Substitutions in a minibinder against thiopurine S-methyltransferase

The target is thiopurine S-methyltransferase from Bacteroidota, or possibly one domain of it: MNNKQCCTESSDKVLDQNYWDGQYKANTTGWDLGVISPPLKAYIDAIEDKNRAILIPGCGNTYEAAYLLEMGFTNITVIDIAPTLIRILQQKFATNNNIQIVLGDFFKHQGSYDLIIEQTFFCALPPTMRQEYVAKMHDLLAKNGKLAGVLFNRTFTAGPPFGGSQEEYKLLFKDAFEVLTMDVSKNSITPRANTELFIELKKMDATNVNLYKLEGIITNDSTSAVVSKLEKLESVLNVSINTDYTILLLVSTNEFPLSDLQEVLSYDNNLKINKI

The starting binder is: DKVNQKLIVELSDEDAGLSLYSNLTISGLDEEDVEKVNVSLSMELKAKGKTEEEIDEAKEEVFDIMMEVLEDLFDEEELEVIEEKMKEKFEKIR

In silico complex, binder last:
Amino acid sequence: MNNKQCCTESSDKVLDQNYWDGQYKANTTGWDLGVISPPLKAYIDAIEDKNRAILIPGCGNTYEAAYLLEMGFTNITVIDIAPTLIRILQQKFATNNNIQIVLGDFFKHQGSYDLIIEQTFFCALPPTMRQEYVAKMHDLLAKNGKLAGVLFNRTFTAGPPFGGSQEEYKLLFKDAFEVLTMDVSKNSITPRANTELFIELKKMDATNVNLYKLEGIITNDSTSAVVSKLEKLESVLNVSINTDYTILLLVSTNEFPLSDLQEVLSYDNNLKINKI
Amino acid sequence: DKVNQKLIVELSDEDAGLSLYSNLTISGLDEEDVEKVNVSLSMELKAKGKTEEEIDEAKEEVFDIMMEVLEDLFDEEELEVIEEKMKEKFEKIR
Repeated sequence: MNNKQCCTESSDKVLDQNYWDGQYKANTTGWDLGVISPPLKAYIDAIEDKNRAILIPGCGNTYEAAYLLEMGFTNITVIDIAPTLIRILQQKFATNNNIQIVLGDFFKHQGSYDLIIEQTFFCALPPTMRQEYVAKMHDLLAKNGKLAGVLFNRTFTAGPPFGGSQEEYKLLFKDAFEVLTMDVSKNSITPRANTELFIELKKMDATNVNLYKLEGIITNDSTSAVVSKLEKLESVLNVSINTDYTILLLVSTNEFPLSDLQEVLSYDNNLKINKI
Repeated sequence: DKVNQKLIVELSDEDAGLSLYSNLTISGLDEEDVEKVNVSLSMELKAKGKTEEEIDEAKEEVFDIMMEVLEDLFDEEELEVIEEKMKEKFEKIR
């Protein structure tokens, strides 16, 4: 077997499988609370249907999974890219038929879930991946499905974790999700008051959420022009471009042939847009 | 019989042209007769434009990842039997 990772891997893969597995081996995830957050616990306590399909992606999800199992939930899937965390989960839950443990990349995962629980996963992702996060969450949720959990309402000097603001998140999720709740969490310690938001987002089933690859955008002025032109299309509800100008999230009521999008952007011969 | 481990491994090539979804179940482990252990493996493969050699390499990578997860979950004797039975299952999957 030839592992090309040793020969062709760039040093730019800072937040990949090796990075996160290293954090678990070194036990250096120090911003982990060690317990399920109180608003998320209260949310879970209110769920009557224990057979709902629930997905928990990302780091530090052993507390949420353990609590769900304790409360009698029967259809839980946990996914993480780190083999060390997966081994810990297997040691804890190997004999429990109510949980499936998946080693894999969340962004390539396929499934259909009634509820996705978010704690400490969003903040572990480079902000350039946030549009992909929105699209993937929308894709993985079943009809009427919900995304619930905790996001940081603050900035950090060096990530991960990566932060943001309530205003930023409302724009990010706009029209792909209906915001049922996005409120400051009471789970805070001084000086961390107002640093966390509890979210409950309902999938907008009637919208199309699509990702496109962008080439040829160098400046924020160029991104504003692209967004403005696309937003004028009647069926477009939201357009979002990631921070390195390579990914466009399009939320719409109708599908668009790629050629229609290319025509709108034809004012600049250097711009290319392609399906992902 | 009694399930000892259930592990799913999803492996994707960065080119998006190769993906493997592998579901491993280990059951019926008996401390007095480790040979009774059952290993069940299913694999869903998407490999447009890939050679048989490239697919075999991806299968080997999944096998290695599974062994990395399993290595501390079983004692040496148990692991040897499990590994051998896993190799048989991987060889039979096309």

All structures and binding effects described here are computed predictions, not measurements.

1. The first round tests I26S+E61Y on the starting binder, which serves as the reference, meaning the best design so far. Neither I26, in binder strand 2, nor E61, in helix 1, keeps up a contact with the target. The variant is predicted to bind far worse and is dropped. It cannot be placed reliably on the target, so contacts offer no explanation. Replacing a hydrophobic strand residue with serine may weaken the binder's fold, but either substitution could be responsible.

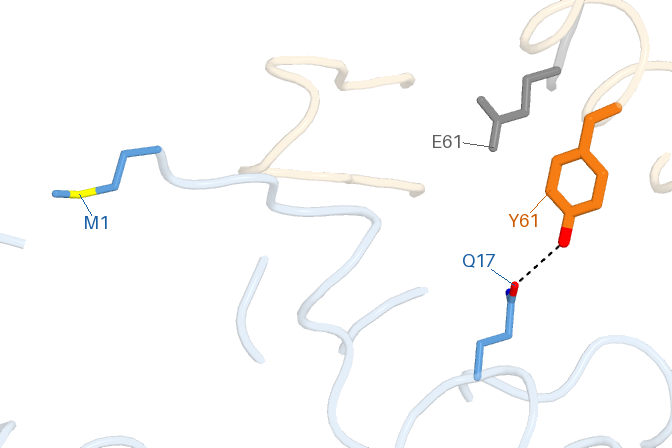
Binder substitution E61Y with target M1 and Q17, showing the old side chain in gray, the new one in orange and target residues in blue. These views use one predicted model apiece and draw its polar contacts as dashes; a bond that most other predictions lack is treated as absent in the text.

2. E14P changes a binder loop residue that only grazes target K108. Predicted binding is essentially unchanged, and the reference stays. Proline rests against K108 more fully, but it gives up a negative charge near that lysine, and the two effects may cancel.

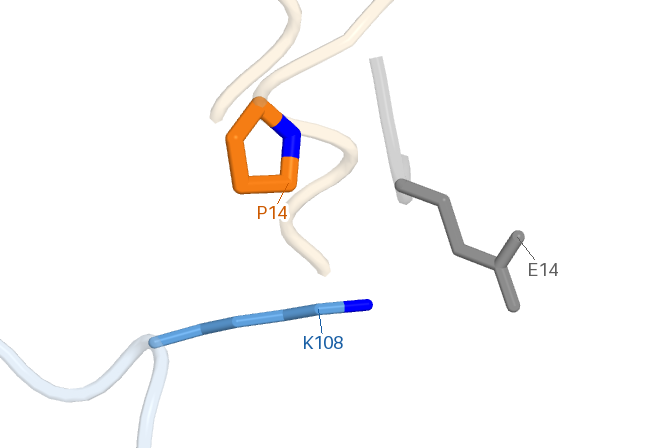
E14P with target K108, the old binder superimposed on the new pose.

3. I8V shortens a side chain in binder strand 1. I8 lies against target Q100 and V102, while its backbone hydrogen-bonds to the backbones of target I101 and L103. The substitution is predicted to be harmless, but brings no gain and is not kept. Valine preserves all these contacts, probably because it is also hydrophobic and beta-branched, which suits a strand pairing with another strand.

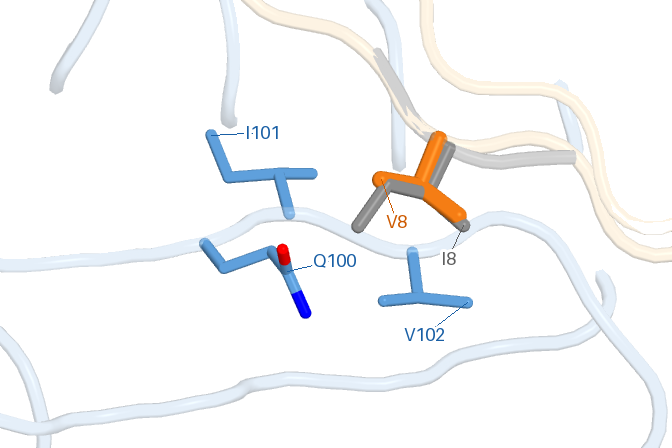
I8V with target Q100, I101 and V102.

4. L7Y+E10I alters the same binder strand. L7 brushes target I86, Q90 and I101. E10 sits against target V102 and H109, hydrogen-bonds to H109 and pairs with the backbone of target L103. Together the substitutions are predicted to be very harmful, and both are discarded. No dependable bound arrangement emerges. Isoleucine has no polar group to offer the histidine, and tyrosine may crowd the interface, but this round cannot separate those possibilities.

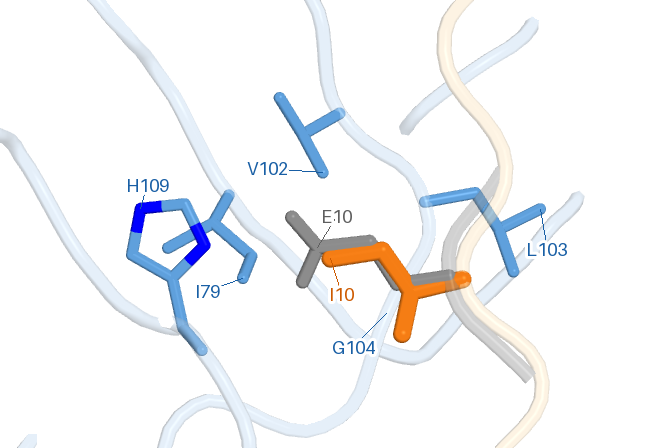
E10I with target I79, V102, L103, G104 and H109, the variant superimposed on the earlier design's pose.

5. A16G+I93V trims a binder loop residue and a residue in helix 2, neither in sustained contact with the target. This design is predicted to bind better and becomes the reference, so both substitutions carry forward. G16 and V93 do not engage the target either, leaving the gain unexplained by contacts. An indirect effect on the binder's shape or flexibility is possible, from one substitution or both.

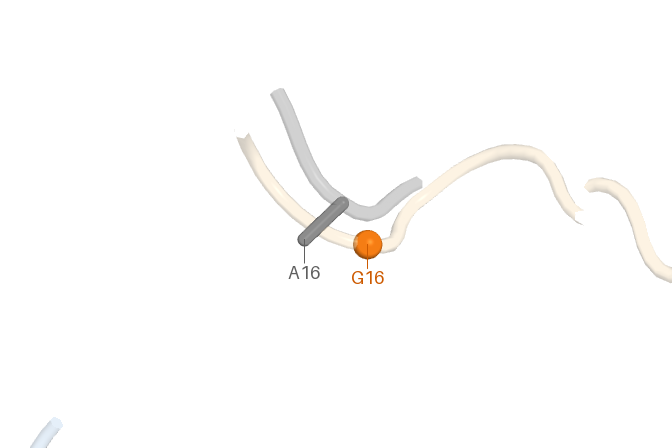
A16G, with no target residue near enough to show.

6. E68F puts an aromatic ring in binder helix 1. E68 leans on target P83, makes a backbone hydrogen bond with target R87 and sits near the similarly charged target D21. The predicted effect is neutral, so glutamate stays. F68 keeps the hydrogen bond and touches target P83, T84 and R87. Other contacts shift: binder L7 and V69 gain target Q90 and binder E71 gains R87, while V69 loses P83 and binder D72 and L73 lose their packing against R87. These losses may offset the added contacts and the relief of charge repulsion.

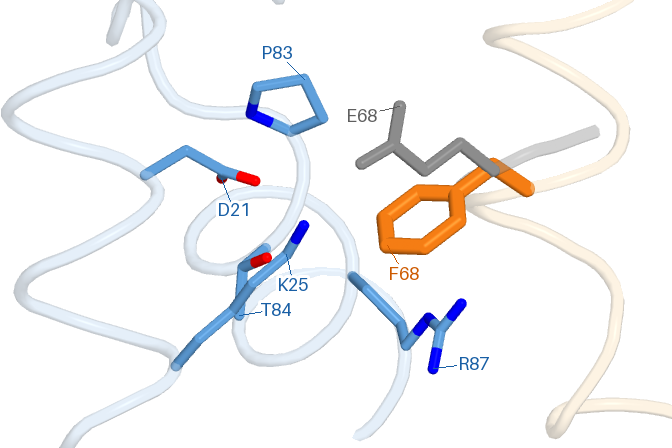
E68F with target D21, K25, P83, T84 and R87.

7. E77D shortens an acidic residue in binder helix 2 that has no regular partner on the target. The variant is predicted to bind about as well as the reference and is not adopted. D77 also makes no lasting contact, so the interface probably sees little difference.

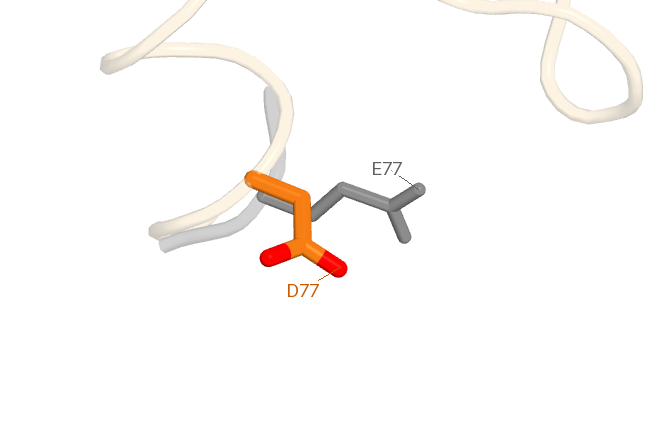
E77D, with no target residue close enough to appear.

8. D72L replaces a binder loop aspartate that lies against target R87 and, in the starting design, formed a salt bridge with it. This substitution is predicted to be harmful, and D72 is retained. Leucine still touches R87 but cannot complement its positive charge. Lost electrostatic attraction is a plausible cause, although the reference itself does not show the salt bridge.

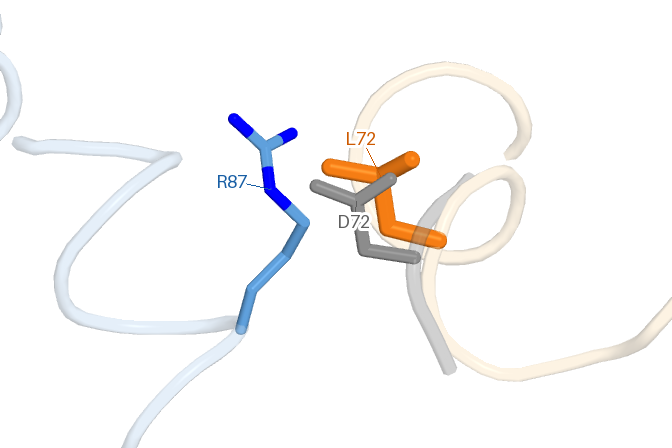
D72L with target R87.

9. V3E+E68K adds a charge in a binder loop and reverses one in helix 1. V3 skims target A94 and T95, while E68 contacts target P83 and R87 near target D21. Binding is predicted to be worse, so the reference stands. E3 has no persistent contact, and K68 keeps both the P83 contact and the backbone hydrogen bond with R87. Binder D1 gains target T95, while binder L73 loses target Q90. Lysine might be expected to suit D21, but nearby target K25 and R87 could repel it. V3E may also contribute to the decline.

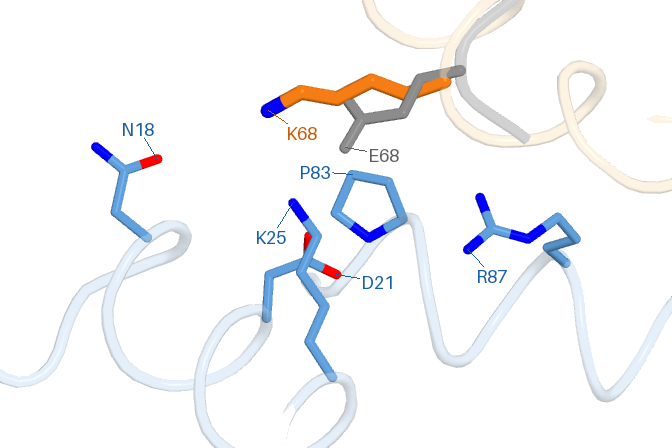
E68K with target N18, D21, K25, P83 and R87.

10. I65L moves the branch point of a side chain in binder helix 1 that rests on target L103. The change is predicted to be helpful and is carried into the new reference. L65 contacts the same target leucine, while binder D72 no longer lies against target R87. No new partner accounts for the gain. Leucine may fit this hydrophobic spot more comfortably, or its greater helix propensity may steady the binder.

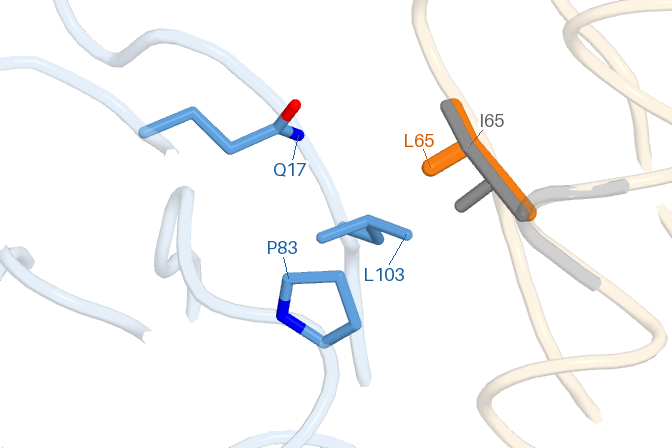
I65L with target Q17, P83 and L103.

11. V3G+N23D changes the binder loop residue that lightly touches target A94 and T95, along with a strand 2 residue that has no stable target contact. The pair is predicted to be harmless, without improving on the reference, and is set aside. Neither new residue holds on to the target, though binder D72 regains target R87. The light contacts of V3 therefore seem dispensable.

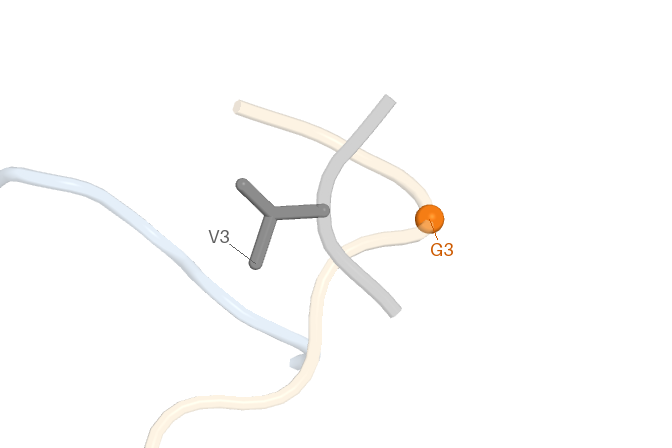
V3G, with the old binder superimposed on the new pose and no target residue near enough to show.

12. V9W+V69I enlarges two binder side chains. V9, in strand 1, touches target L103, and V69, in helix 1, nestles against target P83, I86 and R87. The design is predicted to bind far worse and is rejected. W9 still meets L103, and I69 keeps I86 and R87 but loses P83. Binder E68 also leaves P83 and the vicinity of target D21, while binder L65 picks up P83. Binder L7 gains target Q90, and binder S12 trades packing against target K108 for a hydrogen bond. This rearrangement suggests that extra bulk disturbs a close fit, though neither substitution can be blamed individually.

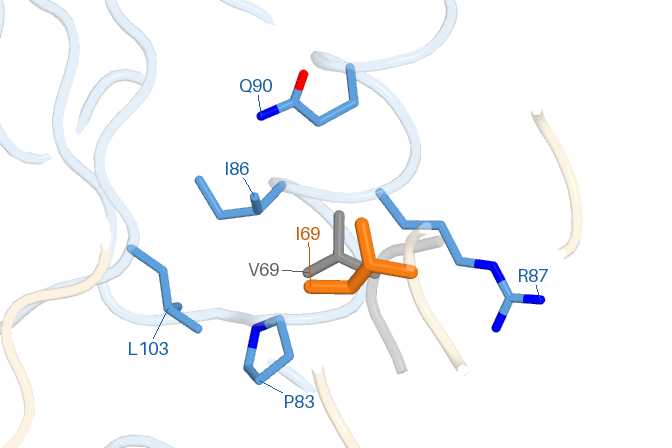
V69I with target P83, I86, R87, Q90 and L103.

13. N38G removes a side chain in binder strand 3 that makes no consistent target contact. Little change in binding is predicted, and N38 stays. Glycine likewise has no partner on the target. It often destabilizes strands, but any such cost is not apparent in the modelled binding.

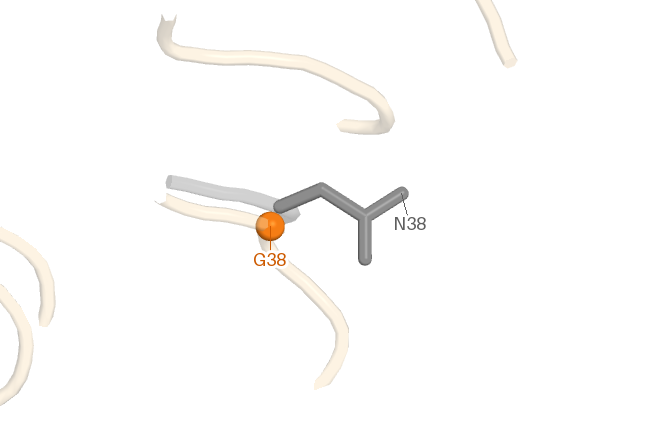
N38G, with no target residue close enough to draw.

14. V3G+K59Y combines the loop substitution from round 11 with one in binder helix 1. V3 grazes target A94 and T95, whereas K59 has no lasting target contact. The combination is predicted to be neutral and is not carried forward. Neither G3 nor Y59 settles against the target. Binder D72 again recovers its contact with target R87 without a gain, suggesting that this packing alone counts for little.

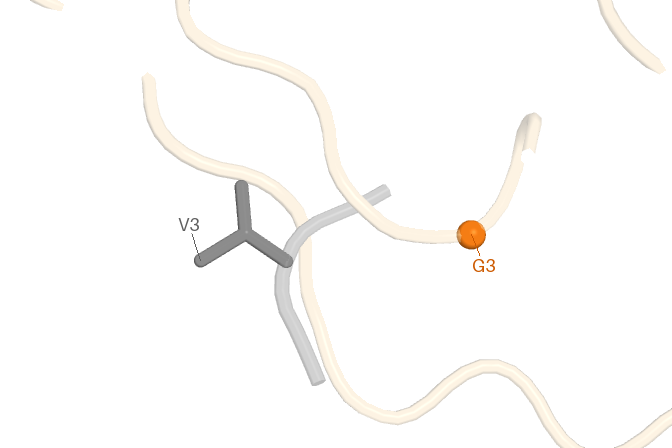
V3G, with the old binder overlaid on the new pose and no target residue close enough to appear.

The best design overall carries A16G+I65L+I93V. It has a confidently modelled interface and is predicted to bind far better than the starting binder.

Its sequence is: DKVNQKLIVELSDEDGGLSLYSNLTISGLDEEDVEKVNVSLSMELKAKGKTEEEIDEAKEEVFDLMMEVLEDLFDEEELEVIEEKMKEKFEKVR

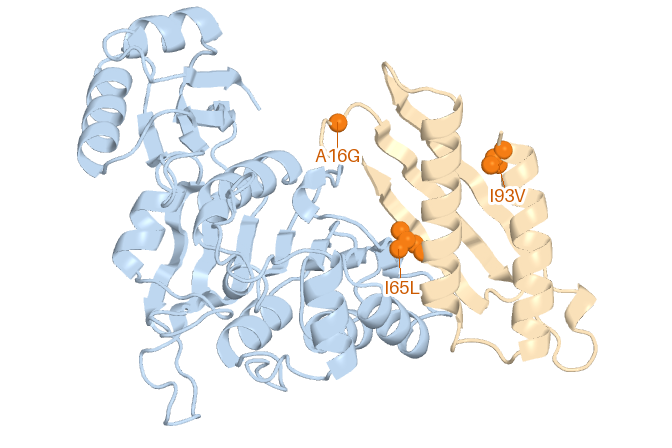
The whole final complex, with the target in pale blue, the binder in pale orange and side chains that differ from the start as orange spheres.

Against this target, the predictions favor a binder that pairs a strand with the backbone of target I101 and L103, here through binder positions 8 and 10. Position 8 accepts either isoleucine or valine against target Q100 and V102. The favored design has a compact valine at position 9 against target L103 and a glutamate at position 10 that hydrogen-bonds to target H109, although both positions were changed only in pairs. On either side, binder K6 makes a backbone hydrogen bond with target Q90, and binder S12 and E14 contact target K108.

Binder helix 1 and the following loop supply the rest of the interface. Leucine is favored over isoleucine at position 65, against target L103. A small hydrophobic valine at position 69 fits target P83, I86 and R87, and binder L73 covers target R87, Q90 and Q91. Acidic residues appear to suit the surroundings of R87: binder E71 forms a salt bridge with it in the final model, and aspartate is preferred to leucine at position 72. Position 68 tolerates glutamate or phenylalanine. Away from the interface, binder G16 and V93 are favored as a pair.

The predictions argue against adding bulk at binder positions 9 and 69 together, and against D72L, L7Y+E10I and V3E+E68K. They also strongly disfavor I26S+E61Y, so a position without target contacts is not automatically free to change.